# A nanobody on the strand and helix of a DUF3396 protein

The surface this nanobody covers is a β-strand and a neighbouring helix, with a little loop at the margins. It belongs to a DUF3396 domain-containing protein from a Rhodocyclaceae bacterium. All structures and binding effects described here come from prediction; none has been measured.

The target: MSLLFRSEFCAALAPGRIELTRLAYGLRRRVEAWRRADLSPAAGDADGWRFVLEGLSSMLQGDRSVRGRLKVVLSSHWVRFQVIPWNPEIDSPAEFAGYARACFERVYGELASAWEIRFDEAPTGRGRMACAIDRELLEGISRVTRESGCRLAGVQPYLMHAFNPLAMPLGRRNFLFVLAEPGRVTLAAGNRGGWASVRNCSVDVDEAGLRALVERELNLLGGSGQPEVIIHAPRIAAEQLEGIAALGWKLVPAGGTSDYAMAWGTGAP

The starting nanobody: QVQLQESGGGLVQPGGSLRLSCAASGTIGSDGKMGWYRQAPGKERELVASIKGNKFREYAESVEGRFTISRDNVKNTLYLQMNSLKPEDTAMYYCRDQDSDSWGQGTQVTVSS

Co-folded model of the target and the binder:
């Protein structure tokens, strides 16, 4: 048992950008914005994460090495999502892992062999959210973290980092959760405690474009009950989203400033 | 070994600007990391801004949007443009070359009415 409170750190990684927050610990836990880096794109790094890992290494190996636990949050640019349908013939974790991999292989073929696949828990009979992340990226995160003297607490997609604080209040209701990042919009629908669909779009939108994407997704979901639309778009200025608020869709702000919104997520510390 | 010399500090009123320079003697790699750190009385030394090559810039939250780091590889000089200065920016400012772990002697910045 440690008699000392340790700060935890969160590193949010996105194309051209790193946000670093730390958790100050005392009588009340608080997340603090700490440091942020901007990176120019590197030639020959089409995905952009290799250069961002070099940047993370540089940030963590400064005068004050990060000590303690580090959580990494990954932009939707570097994550592929699927909702894995329930299959009554699957009744063990190992069987489900194989089934999830087969689902990704069916869509992506041999590309999926380079990915690590993770999935959430879900009620029996419901779809489960699964994500695929390049194995080399995950290994790089682990290496950078270890070389900096930190313990890697976990790697989480931004979608889940932003959504998870909202899950309990939503319960079994129909919802459409919309996450907007620079150059990327992810739309995830759920009902009755499980996931129904996910779409990860490479697109850069203003208010009108975001509205159009949401309306199209609502049409694709069909007419069964109107889902609660919940939008997290912290990099779009609030005055540019006033038309969306007037539609009765819920805007969920970051837990802190917009400059550190990805690392903060949607919840209070 | 790299020797570093800061200049450009001084007394300035709140809201004012200063530009710090750090002249380096010796070899600094094109991908080398250099930075500005500051230490106020009774406080620990803290990172203000750093730059690696010309493609990677990092800032402490407390100076973001107000300070700009840059380097001139031809002159072997690191700069810190400090705008919208506040009394809490008062400190001794140090230049550092990360690869050689070399530090300058510092330049005082005082922001006071």
């Amino acid at each position: 048992m440690s008699l000392l409170f340790r700060s935890e750190f969160c590193a949010a990684l996105a194309p051209g950008r790193i946000e670093l927050t730390r958790l100050a610990y005392g009588l009340r836990r608080r997340v603090e914005a700490w440091r942020r880096a901007d990176l120019s794109p590197a030639a020959g790094d089409a995905d952009g994460w290799r250069f961002v890992l070099e940047g993370l290494s540089s940030m963590l190996q400064g005068d004050r090495s990060v000590r303690g636990r580090l959580k990494v949050v990954l932009s939707s640019h570097w994550v592929r999502f699927q909702v894995i349908p329930w299959n009554p013939e699957i009744d063990s974790p190992a069987e489900f892992a194989g089934y999830a991999r087969a689902c990704f292989e069916r869509v992506y073929g041999e590309l999926a062999s380079a990915w690590e696949i993770r999935f959430d828990e879900a009620p029996t009979g419901r779809g489960r959210m699964a994500c695929a992340i390049d194995r080399e990226l995950l290994e790089g995160i682990s290496r950078v973290t270890r070389e900096s003297g930190c313990r890697l607490a976990g790697v989480q997609p931004y979608l889940m980092h932003a959504f998870n604080p909202l899950a309990m209040p939503l319960g079994r209701r129909n919802f459409l959760f919309v996450l907007a990042e620079p150059g990327r919009v992810t739309l995830a629908a759920g009902n009755r405690g499980g996931w129904a669909s996910v779409r990860n779009c490479s697109v850069d939108v203003d208010e009108a474009g975001l509205r159009a994407l949401v309306e199209r997704e609502l049409n694709l979901l069909g007419g069964s009950g109107q889902p609660e639309v919940i939008i997290h778009a912290p990099r779009i200025a609030a005055e540019q989203l006033e038309g969306i608020a007037a539609l009765g869709w819920k805007l969920v702000p970051a837990g802190g400033t917009s400059d550190y919104a990805m690392a903060w997520g949607t919840g209070a510390p | 070994q790299v020797q570093l010399q800061e200049s450009g500090g001084g007394l300035v009123q709140p809201g004012g600007s200063l530009r710090l320079s750090c002249a380096a003697s010796g070899t600094i790699g094109s991908d080398g990391k250099m930075g500005w750190y500051r230490q106020a009385p009774g406080k620990e030394r803290e990172l203000v801004a750093s730059i690696k090559g010309n493609k990677f810039r990092e800032y402490a939250e407390s100076v973001e949007g107000r300070f700009t780091i840059s380097r001139d590889n031809v002159k072997n000089t690191l700069y810190l443009q400090m705008n919208s200065l506040k009394p809490e920016d008062t400190a001794m400012y140090y230049c550092r070359d990360q690869d050689s772990d070399s530090w300058g002697q510092g330049t005082q910045v005082t922001v006071s009415s």

Residues are numbered sequentially along each chain, without an antibody numbering scheme. At the start, the binder's CDR2 and adjoining framework run along the target from Trp34 to Ser40, making backbone hydrogen bonds, while CDR1 reaches the helix at target Ser58.

Each round mutates the binder and compares the result with the reference, the best design so far.

## CDR1, CDR2 and CDR3 around the helix

Q: What does Ser30→Ile do in CDR1?

A: Predicted affinity falls, and the mutation is dropped. Ser30 has no steady contact with the target, yet the Ile variant cannot be docked with confidence. No lost contact explains this, though a branched hydrophobic residue might disturb the loop's shape.

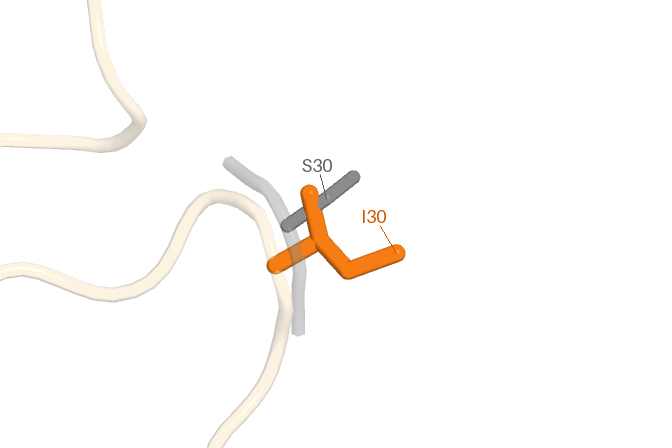
Ser30→Ile, with no target residue near enough to draw; close-ups show the old side chain in gray, the new one in orange and target residues in blue. In every panel, a dashed line is a polar contact in that particular model; the discussion ignores those that don't recur across predictions.

Q: How does Phe56→Thr fare in CDR2?

A: The predicted effect is negative, so Phe stays. Its ring lies between strand and helix, against target Ala37, Leu39, Gly55, Ser58 and Met59. The Thr variant has no reliable binding mode, probably because its short side chain cannot span this largely nonpolar patch.

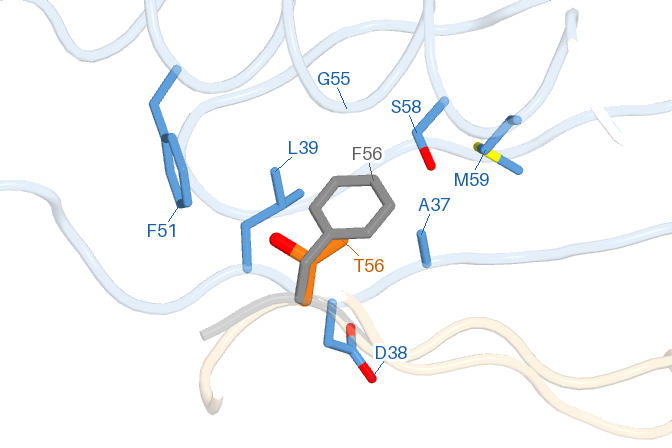
Phe56→Thr laid onto the earlier design's pose, with target Ala37, Leu39, Gly55, Ser58 and Met59.

Q: What about Met34→Leu/Gln98→Ile, in CDR1 and CDR3?

A: Predicted affinity rises, and the pair enters the reference. Neither Met34 nor Leu34 makes steady target contact. Gln98 grazes target Gln61 and Gly62, whereas Ile98 grazes only Gln61, and binder Glu58 stops packing on target Arg35. These contacts do not account for the gain, and neither mutation can be credited alone.

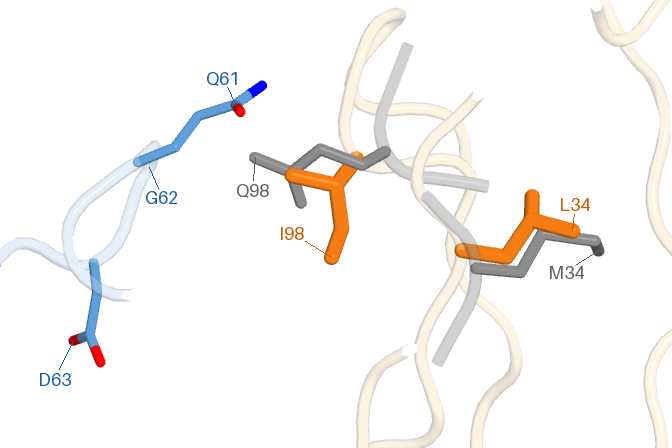
Met34→Leu/Gln98→Ile, with target Gln61, Gly62 and Asp63.

Q: What follows from Glu58→Ile in CDR2?

A: Predicted affinity falls sharply, and Glu is retained. Binder Glu58 forms a salt bridge with target Arg35 and rests against target Ala37 and Met59. With Ile, the placement becomes uncertain. Ile offers nonpolar surface but no charge, so the missing salt bridge is a likely cause.

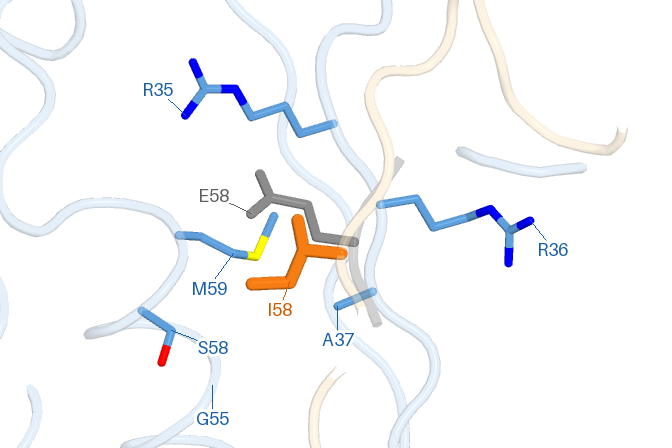
Glu58→Ile, with target Arg35, Ala37 and Met59.

Q: Back in CDR2, what does Phe56→His do?

A: The predicted effect is strongly negative, and the reference stands. No trustworthy pose replaces the Phe packing across strand and helix. His is aromatic too, but smaller and more polar, which suggests that the patch around target Ala37 and Leu39 needs a larger, more hydrophobic ring.

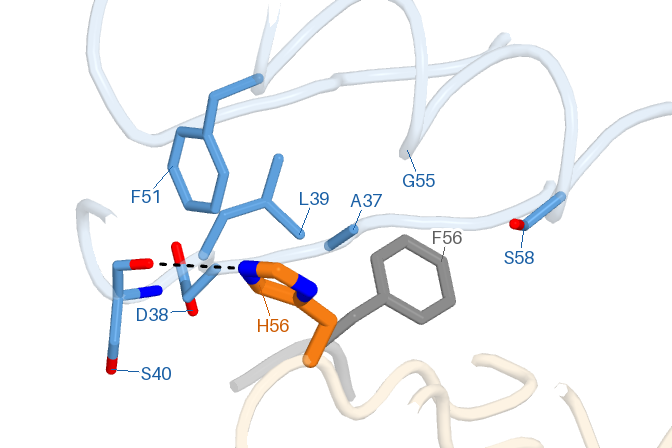
Phe56→His, with target Ala37, Leu39, Gly55 and Ser58.

Q: How does Lys33→Ala fare in CDR1?

A: It brings a steep fall in predicted affinity and is discarded. Lys33 packs against target Ser58 and hydrogen-bonds to both its side chain and its backbone. The Ala variant cannot be placed reliably. A lone methyl group is presumably too short to reach the helix.

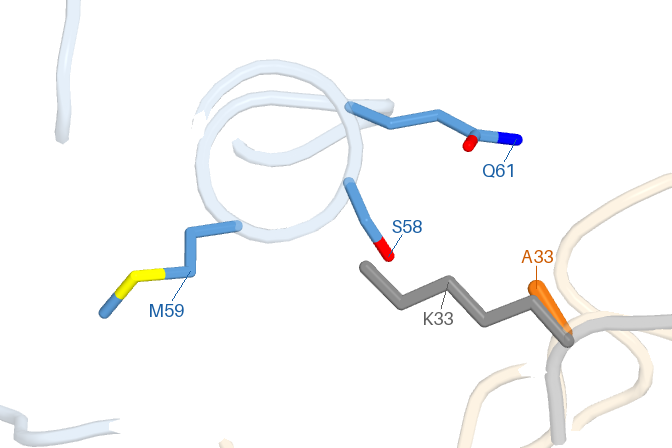
Lys33→Ala laid onto the earlier design's pose, with target Ser58, Met59 and Gln61.

Q: What happens with Phe56→Tyr in CDR2?

A: Predicted affinity rises, and Tyr56 is carried forward. The ring still covers target Ala37, Leu39, Gly55 and Ser58, while packing on target Met59 gives way to a hydrogen bond with its backbone. Binder Glu58 regains its packing on target Arg35, and binder Lys33 loses its bond to the side chain of target Ser58. Tyr probably suits the site because it keeps the six-membered ring and adds a hydroxyl that finds a partner.

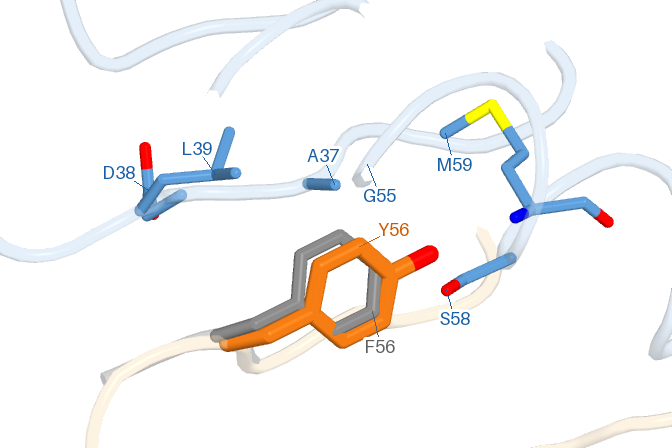
Phe56→Tyr, with target Ala37, Leu39, Gly55, Ser58 and Met59.

Q: And next door, Lys55→Trp?

A: The predicted effect is large and positive, so Trp55 joins the reference. Lys55 lies against target Ser40 and Phe51. Trp keeps the backbone hydrogen bond to target Ser40 and spreads over target Leu39, Phe51, Glu54 and Gly55. Because glycine has no side chain, it leaves room on the helix for a flat ring, and burying this surface plausibly drives the gain.

Elsewhere, binder Tyr56 adds packing on target Met59, and binder Arg96 replaces binder Tyr37 in hydrogen-bonding to the backbone of target Gly62.

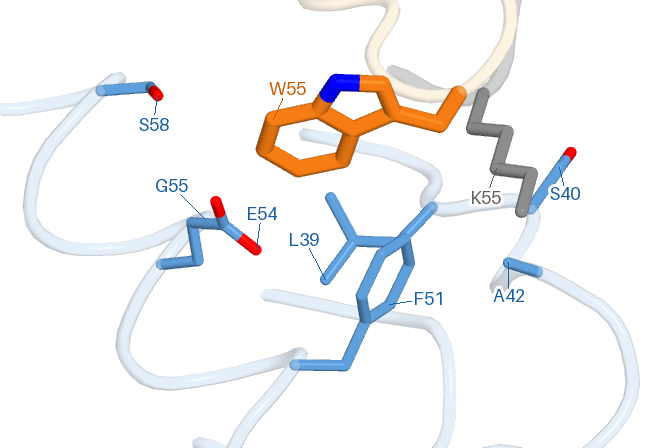
Lys55→Trp, with target Leu39, Ser40, Phe51, Glu54 and Gly55.

Q: What does Gly29→Pro/Lys33→Leu do in CDR1?

A: Predicted affinity rises, and both mutations are kept. Position 29 has no steady target contact before or after, although Pro may stiffen the loop. Leu33 trades the Lys hydrogen bond to the backbone of target Ser58 for packing on target Ser58 and Gln61.

Binder Lys52 gains a salt bridge with target Glu54, and binder Ile98 settles against target Gly62. The backbone bond to that glycine passes from binder Arg96 back to Tyr37, while binder Tyr56 loses its packing on target Met59. With so much shifting, the benefit cannot be assigned to either mutation.

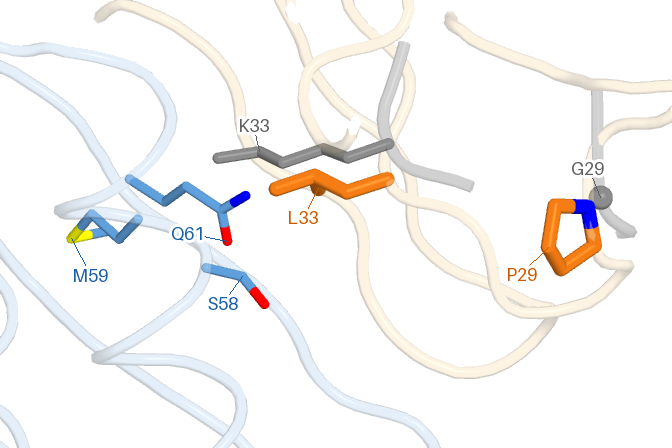
Gly29→Pro/Lys33→Leu, with target Ser58, Met59 and Gln61.

Q: What is the effect of Lys52→Gly in CDR2?

A: Predicted affinity falls a long way, so Lys remains. Gly cannot form the salt bridge with target Glu54, and no convincing pose emerges. The lost charge pair may be responsible, as may extra flexibility near binder Trp55 and Tyr56.

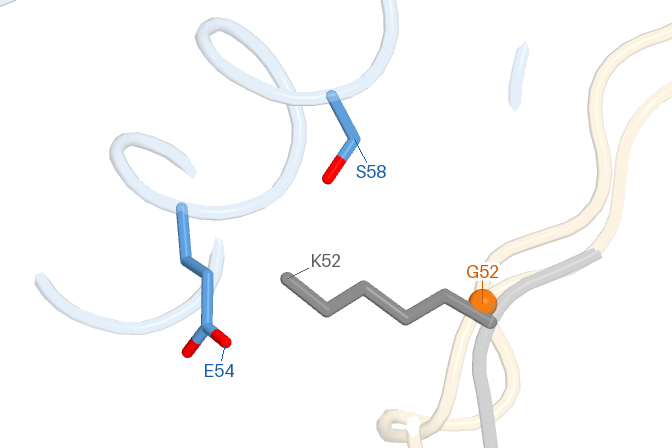
Lys52→Gly laid onto the earlier design's pose, with target Glu54 and Ser58.

Q: How does Ile98→His fare in CDR3?

A: The predicted effect is negative, and Ile stays. Ile98 packs on target Gln61 and Gly62, whereas His only brushes Gln61. Binder Asp99 also loses its hydrogen bond to target Gln61, though binder Glu64 gains packing on target Tyr260. The polar ring seems to fit the end of the helix less snugly.

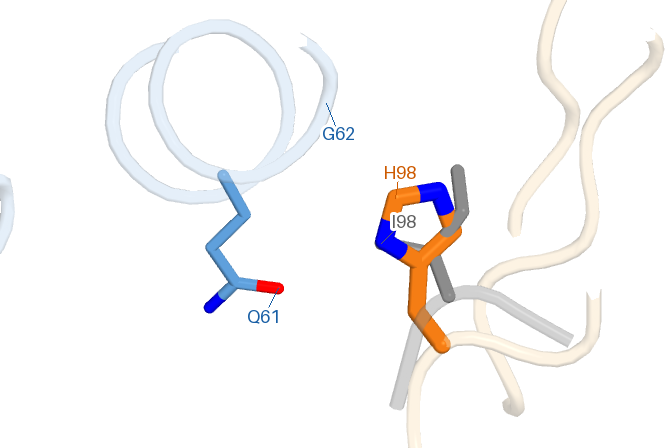
Ile98→His, with target Gln61 and Gly62.

Q: What about Lys52→His/Ile98→Val, in CDR2 and CDR3?

A: Predicted affinity falls, and neither is adopted. His52 gives up the salt bridge with target Glu54, instead packing on and hydrogen-bonding to target Ser58. The shorter Val98 keeps only target Gly62. Binder Leu33 and Asp99 both lose touch with target Gln61, although binder Tyr56 regains packing on target Met59. Either the missing charge pair or the thinner cover of Gln61 could explain the loss.

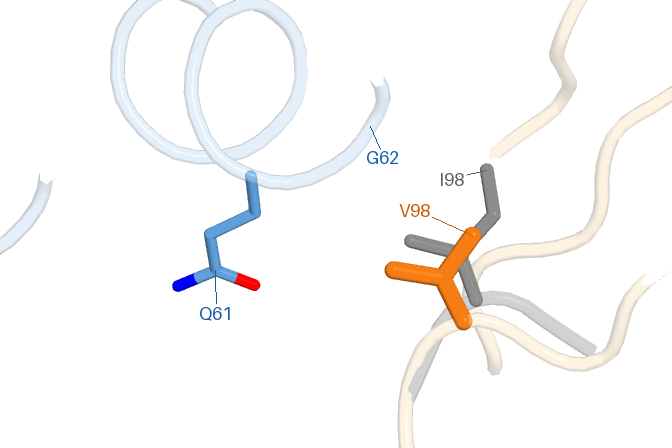
The Ile98→Val part of the pair, with target Gln61 and Gly62.

## The strand pairing and the end of the helix

Q: What does Arg57→Tyr/Tyr59→Ile do in CDR2?

A: The predicted effect is negative, leaving the reference unchanged. Tyr57 preserves the backbone hydrogen bond that Arg57 makes with target Asp38. Ile59, however, loses the backbone bond to target Arg36 and hardly contacts it. Binder Tyr56 gains packing on target Met59. A loosened strand pairing is a plausible cause, but the two mutations are not tested separately.

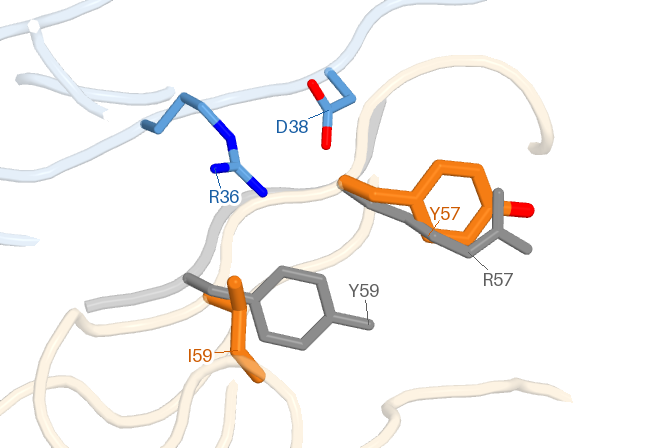
Arg57→Tyr/Tyr59→Ile, with target Arg36 and Asp38.

Q: What comes of Asp99→Gly in CDR3?

A: Predicted affinity holds about level, and the reference keeps Asp. The hydrogen bond from Asp99 to target Gln61 becomes a faint touch with Gly. That bond appears to add little, as is common for polar contacts that compete with water.

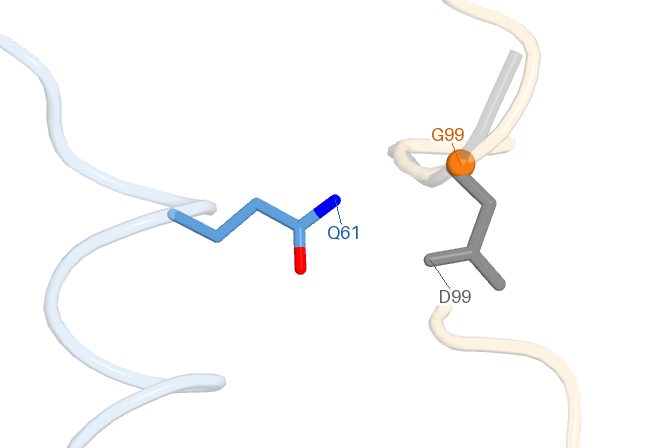
Asp99→Gly, with target Gln61.

Q: How does Tyr59→Phe fare in CDR2?

A: The predicted effect is essentially neutral, so Tyr stays. Both residues make the backbone hydrogen bond with target Arg36, and the hydroxyl looks dispensable. Set beside the Ile59 variant, this hints that an aromatic residue helps preserve the pairing, though that variant also changed position 57.

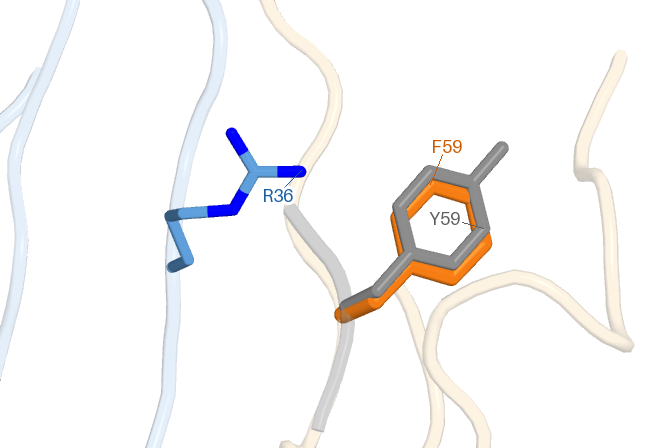
Tyr59→Phe, with target Arg36.

## The face of the helix

Q: What does Tyr56→Thr do in CDR2?

A: Predicted affinity falls steeply, and Tyr is retained. Tyr56 covers target Ala37, Leu39, Gly55 and Ser58 and bonds to the backbone of target Met59. With Thr, the pose is again unresolved. A hydroxyl apparently cannot stand in for the ring, even with Trp55 alongside.

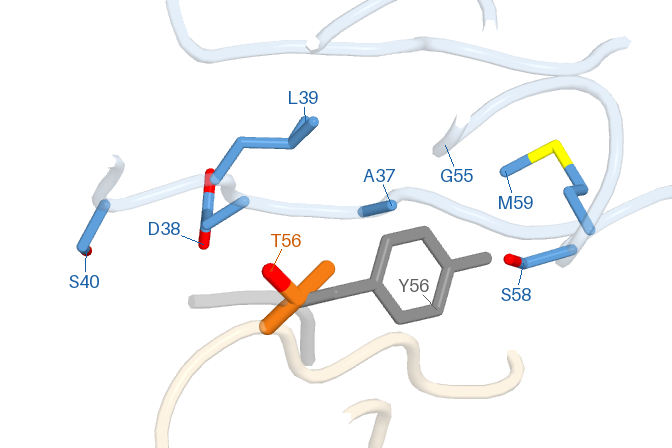
Tyr56→Thr laid onto the earlier design's pose, with target Ala37, Leu39, Gly55, Ser58 and Met59.

Q: What happens with Leu33→Ile in CDR1?

A: The predicted effect is negative, and Leu stays. Leu33 lies against target Ser58 and Gln61, but Ile reaches only Ser58. The two are isomers, so shape is the likely difference: Ile branches next to the backbone, while Leu carries its bulk farther out.

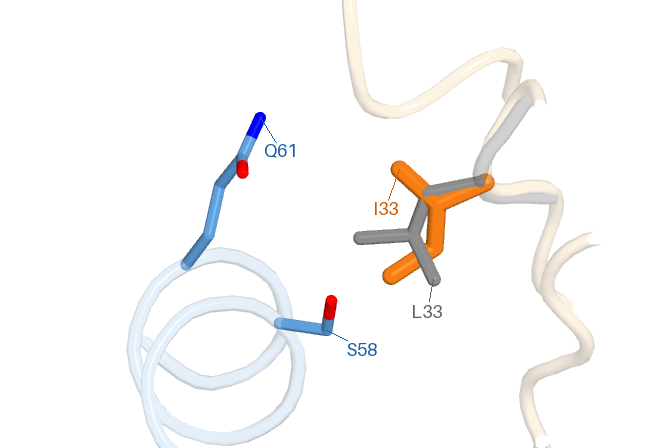
Leu33→Ile, with target Ser58 and Gln61.

## What this target wants from a binder

The best design carries Gly29→Pro/Lys33→Leu/Met34→Leu/Lys55→Trp/Tyr56 in place of Phe56, together with Gln98→Ile. Its predicted affinity is far above that of the start, and its interface is modelled with confidence.

Its sequence: QVQLQESGGGLVQPGGSLRLSCAASGTIPSDGLLGWYRQAPGKERELVASIKGNWYREYAESVEGRFTISRDNVKNTLYLQMNSLKPEDTAMYYCRDIDSDSWGQGTQVTVSS

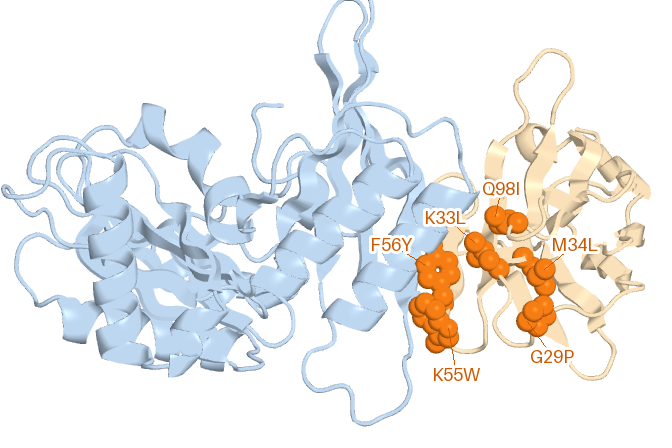
The whole final complex, with the target in pale blue, the binder in pale orange and the side chains that differ from the start as orange spheres.

Above all, the predictions favor two large aromatics between strand and helix. Binder Trp55 covers target Leu39, Phe51, Glu54 and Gly55, and binder Tyr56 extends the packing and bonds to the backbone of target Met59.

Around them, the models favor two charge pairs: binder Glu58 with target Arg35, and binder Lys52 with target Glu54. Near target Ser58, Gln61 and Gly62, they prefer aliphatic side chains with enough reach, namely binder Leu33 and Ile98, although each arrives with a second mutation.

Backbone hydrogen bonds from binder positions 55, 57, 59 and 61 align the nanobody along the target strand, with Tyr or Phe serving equally well at 59. The framework contacts of binder Leu47, Glu61 and Glu64 persist but are untested, and Asp99 appears optional.

On the binder, the predictions argue against Thr or His at 56, Ala or Ile at 33, His at 98, and removing the charge at 52 or 58. They also disfavor Ile at 30, a reminder that a residue can matter without steadily touching the target.